# Reshaping a minibinder against a RelE/ParE family toxin

The target is a type II toxin-antitoxin system RelE/ParE family toxin from Janthinobacterium.

Target sequence: MDASGLQQITLLFYANGNGGEPVRDWLKSLPTEERHVIGQDLMHAQWRWPVGMPLCRHLGQGLSEIRSSLPGNRIARVLICHHGDCLVALHGLSRKPGRRRKTTWRWPAND

Starting binder sequence: NIILRRIRRMIRKVERKMEKLLKEYDEEDDYGIIRQIAKRLGKLQRKHFYLQALLDKEEKIDRFINGN

Backbone model:
Amino acid sequence: MDASGLQQITLLFYANGNGGEPVRDWLKSLPTEERHVIGQDLMHAQWRWPVGMPLCRHLGQGLSEIRSSLPGNRIARVLICHHGDCLVALHGLSRKPGRRRKTTWRWPAND
Amino acid sequence: NIILRRIRRMIRKVERKMEKLLKEYDEEDDYGIIRQIAKRLGKLQRKHFYLQALLDKEEKIDRFINGN
Repeated sequence: MDASGLQQITLLFYANGNGGEPVRDWLKSLPTEERHVIGQDLMHAQWRWPVGMPLCRHLGQGLSEIRSSLPGNRIARVLICHHGDCLVALHGLSRKPGRRRKTTWRWPAND
Repeated sequence: NIILRRIRRMIRKVERKMEKLLKEYDEEDDYGIIRQIAKRLGKLQRKHFYLQALLDKEEKIDRFINGN
């Protein structure tokens, strides 16, 4: 019987082979207000996992995207992996949505 | 230690592949494409977890034997 969703799921930050934690570093690089918003949303996801839209977009295969609204009409996207009994924050970015570079499709075709 | 160097090289190779996919993810807003990138990232992340656990184990063995 699955009792999931009744307790705070642990969230860890991805660590590369050198011990660096890019998501943690990215969060530290943000203005305090933005870091606070993102932190609150991550905590919300921890207490109510799994969560759905608008907070969390599930991408399949254990991957999900936590979406936070930031000043300047920007969206922070934090990519989360569900691994074992934990969530792992893999990557973060913030920018205005809808800015695809349709004229510069760059698959590694010139490899 | 040859074993430790080999594992670290394998981890860096996986990390490079993940970095390339994350660059594609950064530029993408189309949900269908993002889901495809995420599927590939998920596989690489699981391999990364495995290799990191293997490295941690081998480092502990090495420290125990060599007194570090």

All structures and effects on binding described here come from computational prediction, not from measurement.

## 1. Positions 25 and 29

Changing binder tyrosine 25 to threonine and aspartate 29 to tryptophan gives a large predicted loss. In the parent, the best design so far, Tyr25 ends the first helix, hydrogen bonding to target Glu65 and Arg77 and lying against Leu79, His91 and Leu93. Asp29, in the following loop, forms salt bridges with target Arg77 and Arg95. The variant cannot be placed reliably on the target, and losing either the ring or the charge could be responsible.

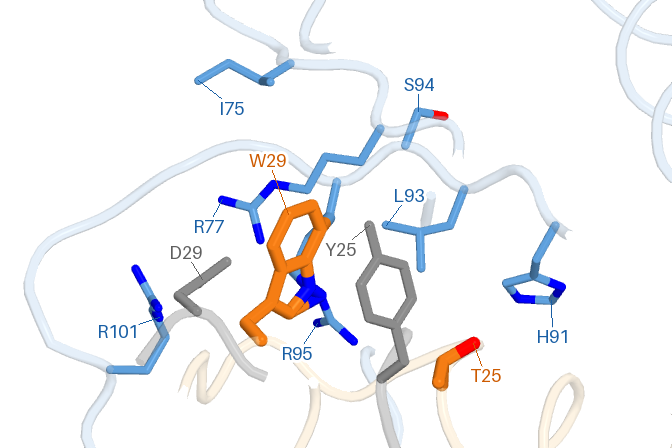
Tyrosine 25 to threonine and aspartate 29 to tryptophan near target Arg77, His91 and Arg95, with old side chains gray, new ones orange and target residues blue. Dashes in these pictures mark polar contacts in a single prediction; the description keeps to bonds found in a majority of the models.

## 2. Positions 25, 30 and 49

With tyrosine 25 to glutamine, aspartate 30 to tyrosine and phenylalanine 49 to valine, predicted affinity decreases sharply. No dependable binding geometry emerges. Asp30 only grazes the target in the parent, whereas Phe49, on the second helix, covers target Cys81, His83 and Val88. Removing the rings at both 25 and 49 probably costs more than the loop substitution. The starting design remains the parent.

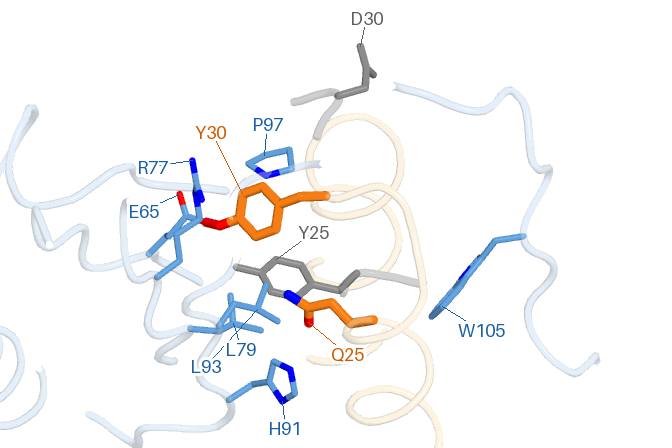
Tyrosine 25 to glutamine and aspartate 30 to tyrosine, with target Glu65, Arg77, His91 and Pro97.

## 3. Positions 28 and 31

Glutamate 28 to glutamine with tyrosine 31 to histidine leaves predicted affinity essentially unchanged. Gln28 keeps the backbone hydrogen bond to target Arg77, adds one to Arg95 and touches Trp105. His31 still meets target Arg57 but gives up the tyrosine's contacts with His58 and Leu59. These changes may offset each other, and neither substitution is kept.

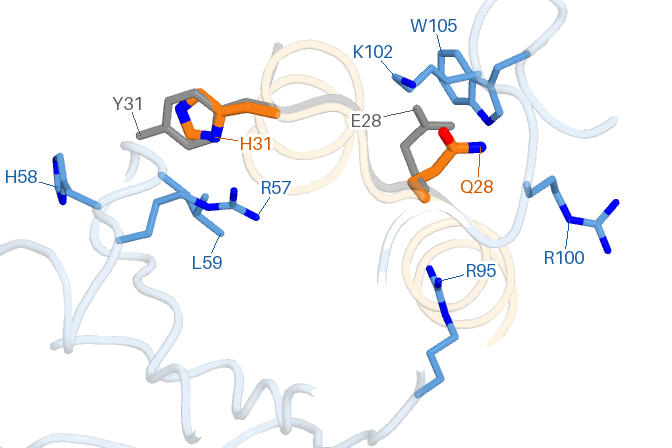
Glutamate 28 to glutamine and tyrosine 31 to histidine, with target Arg57, Leu59, Arg95 and Trp105.

## 4. Positions 24 and 26

Glutamate 24 to leucine with aspartate 26 to asparagine yields a predicted gain. Leu24 rests against target Trp107, as the glutamate did, and also reaches Pro108; a nonpolar side chain plausibly suits these rings better than a charged one. Asn26 preserves the hydrogen bonds to target His91 and Arg95 and adds contact with Leu93. Binder Leu21 and Ile37 now meet target Trp107, and Ile33 meets Trp105. Both substitutions enter the new parent.

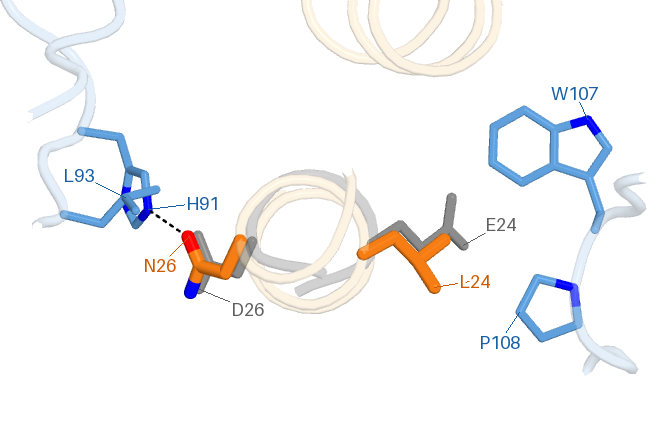
Glutamate 24 to leucine and aspartate 26 to asparagine, with target His91, Leu93, Trp107 and Pro108.

## 5. Positions 15, 30 and 37

The variant combining glutamate 15 to proline, aspartate 30 to glutamate and isoleucine 37 to valine is far inferior by the score. Glu15 hydrogen bonds to target Tyr14 and the Gly17 backbone and touches Asn16. Proline holds none of these contacts and may also distort the first helix. Glu30 finds no lasting partner, while Val37 still touches target Trp107. Proline is the likeliest cause, though it is not tested alone.

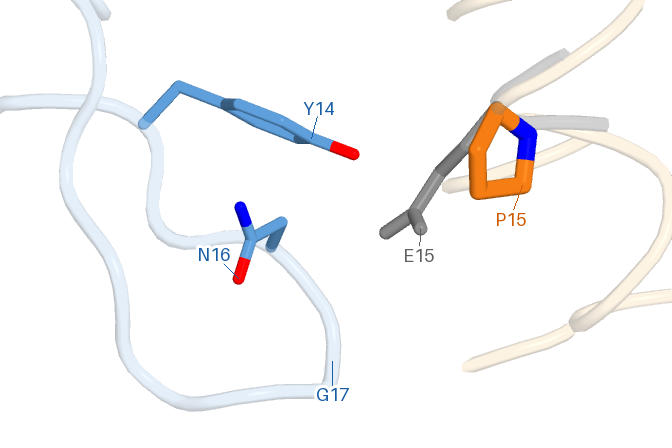
Glutamate 15 to proline, with target Tyr14, Asn16 and Gly17.

## 6. Positions 38 and 46

Predicted affinity decreases with alanine 38 to glycine and arginine 46 to asparagine. The methyl group of Ala38 sits against target Leu59 and Leu63, which glycine hardly reaches. Position 46 only brushes target Gln61 with either side chain. Binder Tyr31 also loses contact with Leu59, so a looser fit over the leucines, perhaps with a less stable helix, could explain the loss.

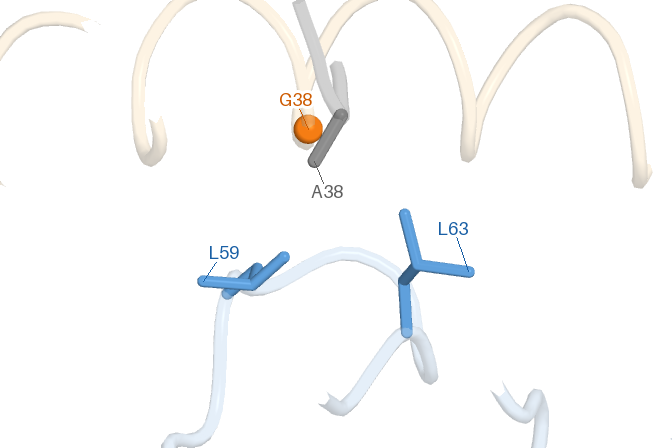
Alanine 38 to glycine, with target Leu59 and Leu63.

## 7. Positions 25 and 46

A large predicted loss follows tyrosine 25 to arginine and arginine 46 to tryptophan. The variant's position on the target is uncertain. Arg25 might pair with target Glu65, but it would put a positive charge beside Arg77 and remove a ring from a partly hydrophobic site. The bulk of Trp46 may contribute too.

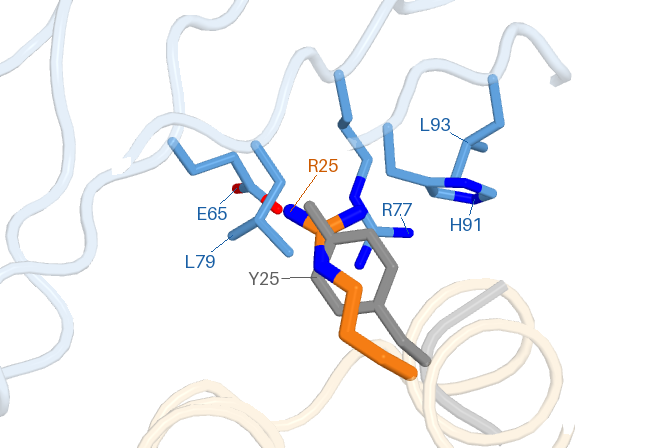
Tyrosine 25 to arginine, overlaid on the parent's pose, with target Glu65, Arg77, Leu79 and Leu93.

## 8. Positions 24, 27 and 40

Leucine 24 to phenylalanine, glutamate 27 to aspartate and arginine 40 to leucine together lower predicted affinity steeply. In the parent, Leu24 and Arg40 both contact target Trp107, while Glu27 scarcely meets Arg95. Disturbing the tryptophan's surroundings from both helices may be costly, but the variant has no trustworthy pose to show this.

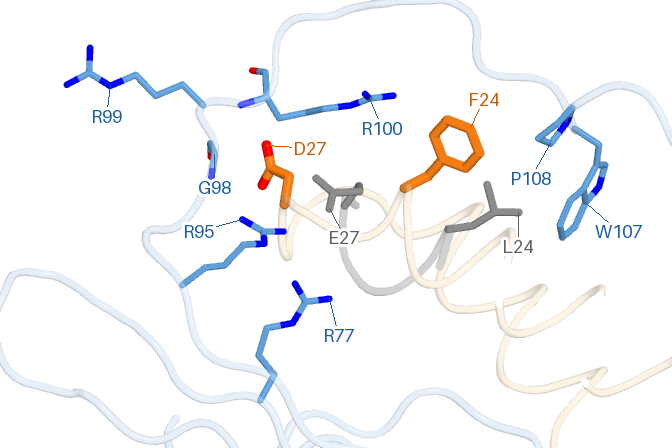
Leucine 24 to phenylalanine and glutamate 27 to aspartate, overlaid on the parent's pose, with target Arg95, Trp107 and Pro108.

## 9. Positions 40 and 45

Arginine 40 to lysine with glutamine 45 to arginine is inferior by the score. Lys40 keeps the charge but not the contact with target Trp107, suggesting that arginine's flat guanidinium group or longer reach matters. Arg45 touches target Cys81 as well as Leu90, while binder Phe49 loses Cys81 and Val88. The long new side chain may be crowding the phenylalanine.

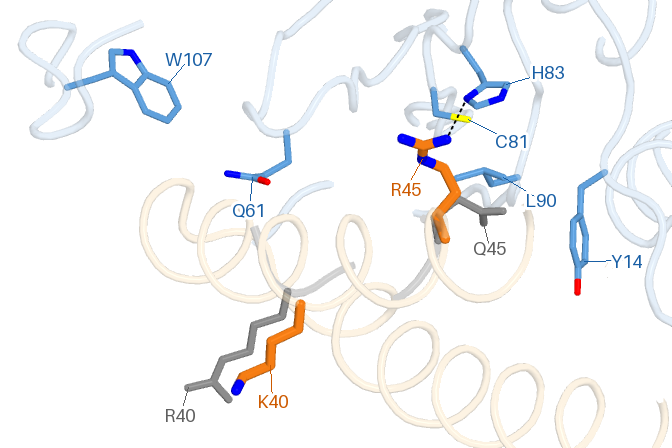
Arginine 40 to lysine and glutamine 45 to arginine, with target Cys81, Leu90 and Trp107.

## 10. Position 25

On its own, tyrosine 25 to tryptophan produces a large predicted loss. Trp25 retains the tyrosine's partners, including the hydrogen bond to target Glu65, so its own contacts do not explain the result. Elsewhere, binder Ala38 loses target Leu63 and binder Lys39 loses target Gln61, hinting that the larger ring shifts the second helix. The parent from variant 4 stands.

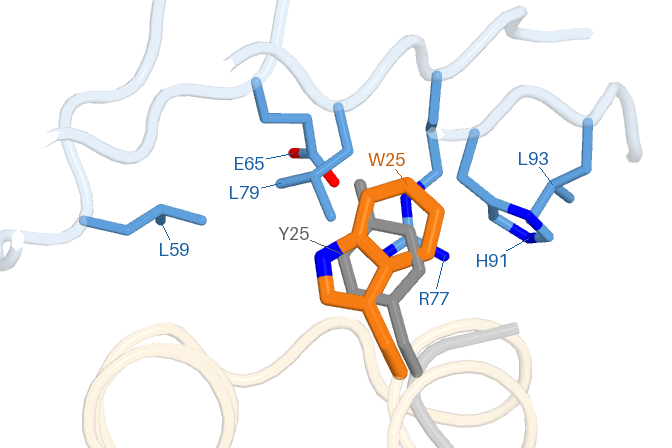
Tyrosine 25 to tryptophan, with target Glu65, Arg77, Leu79, His91 and Leu93.

## 11. Positions 15, 22 and 48

For glutamate 15 to threonine, leucine 22 to asparagine and histidine 48 to valine, the result is a predicted loss. Thr15 makes no persistent contact with the target. Val48 still touches target Tyr14 but cannot hydrogen bond to it as histidine does, and Asn22 stays against target His91. Losing polar links to Tyr14 from both helices is a plausible cause.

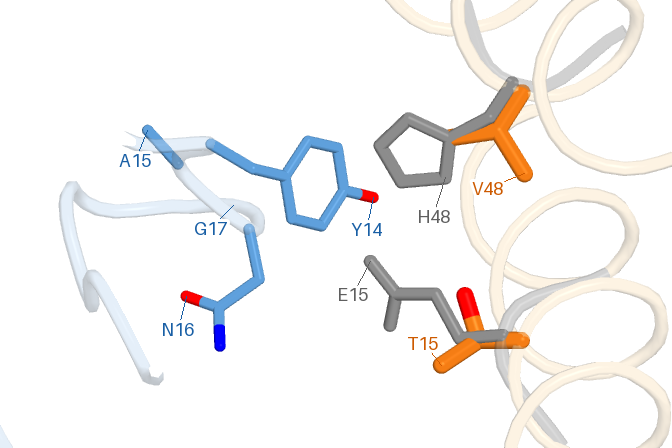
Glutamate 15 to threonine and histidine 48 to valine, with target Tyr14, Asn16 and Gly17.

## 12. Positions 15 and 24

Glutamate 15 to serine with leucine 24 to tryptophan decreases predicted affinity. Like proline and threonine, serine seems too short to reach the target's Tyr14 loop. Trp24 spreads across target Trp105, Arg106 and Trp107 but leaves Pro108. Whatever that broader contact offers, the pair falls short of the parent.

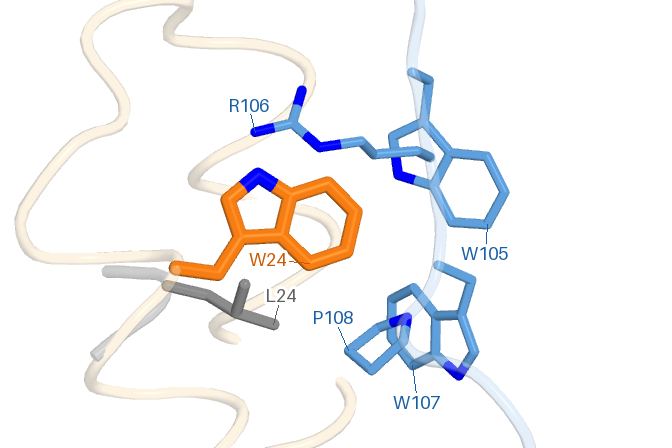
Leucine 24 to tryptophan, with target Trp105, Arg106, Trp107 and Pro108.

## 13. Position 48

Predicted affinity increases with the single substitution histidine 48 to aspartate. Both residues touch and hydrogen bond to target Tyr14, but a carboxylate may be the better acceptor for its hydroxyl. The smaller side chain may also let neighbors settle closer: binder Phe49 now meets Tyr14, and Gln52 hydrogen bonds to the backbone of target Ala15. This variant becomes the parent.

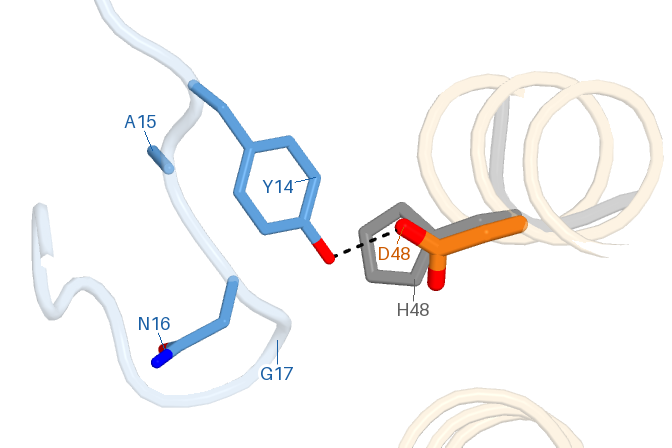
Histidine 48 to aspartate, with target Tyr14, Ala15 and Asn16.

## 14. Positions 40 and 49

Pairing arginine 40 to aspartate with phenylalanine 49 to isoleucine brings a large predicted loss. Asp40 no longer holds target Trp107, and binder Leu24 loses it too. Where Phe49 spans target Tyr14, Cys81, His83, Val88 and Leu90, isoleucine reaches only His83. Two separate patches are eroded, so the loss cannot be assigned to either alone.

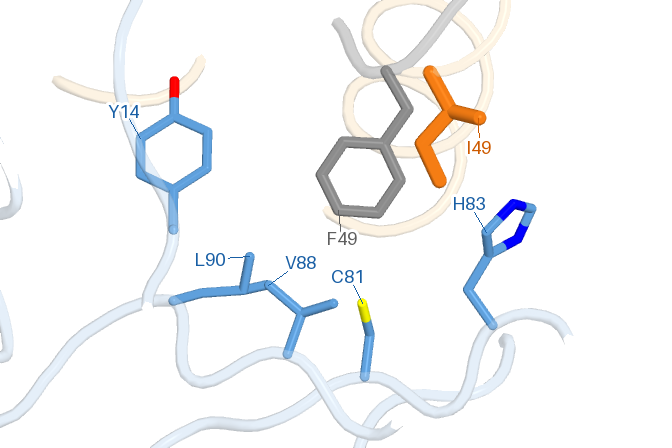
Phenylalanine 49 to isoleucine, with target Tyr14, Cys81, His83, Val88 and Leu90.

## 15. Positions 26, 27 and 45

Asparagine 26 to aspartate, glutamate 27 to glutamine and glutamine 45 to valine make a variant that is superior by the score. Asp26, the original residue, keeps the hydrogen bonds to target His91 and Arg95, and Gln27 remains marginal. Val45 touches target Leu90 but no longer Cys81. No new contact accounts for the gain, although valine's nonpolar surface may suit Leu90 and aspartate's charge may suit Arg95. All three are carried forward.

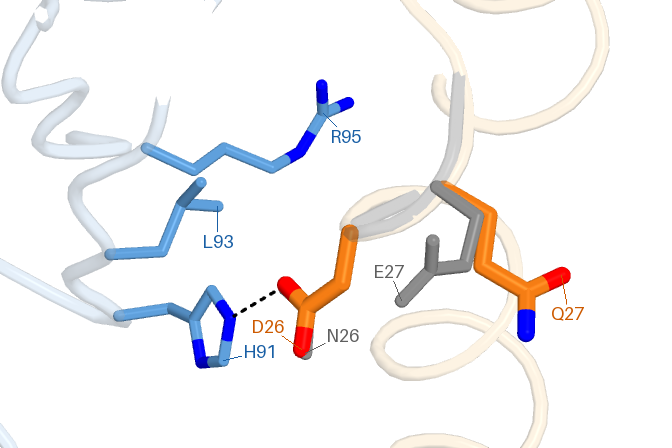
Asparagine 26 to aspartate and glutamate 27 to glutamine, with target His91, Leu93 and Arg95.

## 16. Position 24

Leucine 24 to phenylalanine, now alone, makes no appreciable difference to predicted affinity. Phe24 keeps target Pro108 but loses Trp107, as does binder Ile37, while binder Lys20 gains contact with target Asp111. This tolerance suggests that the loss in variant 8 involved its other substitutions, although the parents differ. Leucine stays.

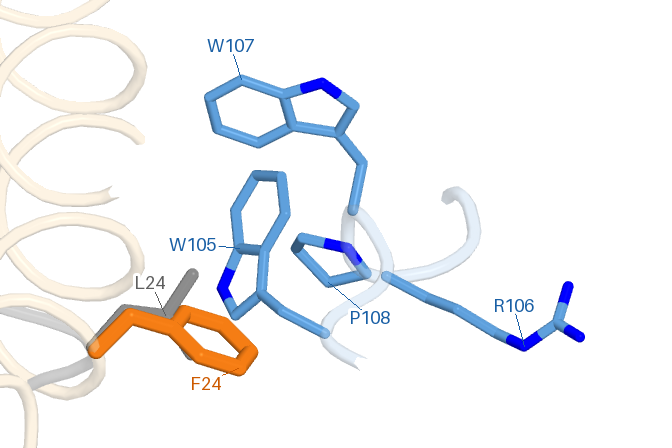
Leucine 24 to phenylalanine, with target Trp105, Trp107 and Pro108.

## The resulting design

Variant 15 is the best overall, with a confidently modelled interface and a large predicted gain over the start. It differs from the starting binder by glutamate 24 to leucine, glutamate 27 to glutamine, glutamine 45 to valine and histidine 48 to aspartate.

Final binder sequence: NIILRRIRRMIRKVERKMEKLLKLYDQEDDYGIIRQIAKRLGKLVRKDFYLQALLDKEEKIDRFINGN

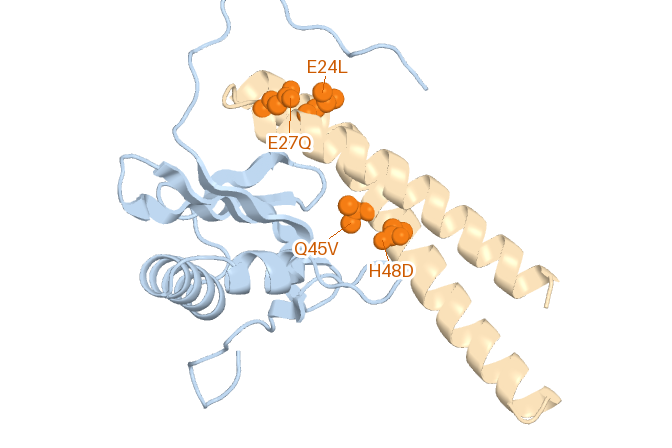
The whole final complex, with the target pale blue, the binder pale orange and side chains that differ from the start as orange spheres.

## What this target wants

The predictions favor tyrosine at binder position 25, with its ring against target Leu79, His91 and Leu93 and a hydrogen bond to Glu65. Every variant replacing it shows a large predicted loss, even tryptophan alone. Nearby, the best design keeps acidic residues: Asp26 bonds to target His91, and Asp29 pairs with Arg77 and Arg95.

At the target's Tyr14 loop, the predictions favor hydrogen bond acceptors with the right reach: binder Glu15 and Asp48, the latter being the only gain traced to a single substitution. On the target's strands, they favor a broad ring at binder position 49, with Val45 against target Leu90 and Ala38 against Leu59. Around target Trp107 and Pro108, they favor a hydrophobic residue at binder position 24 together with Arg40.

Beyond preserving Tyr25, the predictions argue against short side chains or proline at 15, glycine at 38, smaller aliphatic residues at 49 and replacing Arg40, though each of these is tested only alongside other substitutions.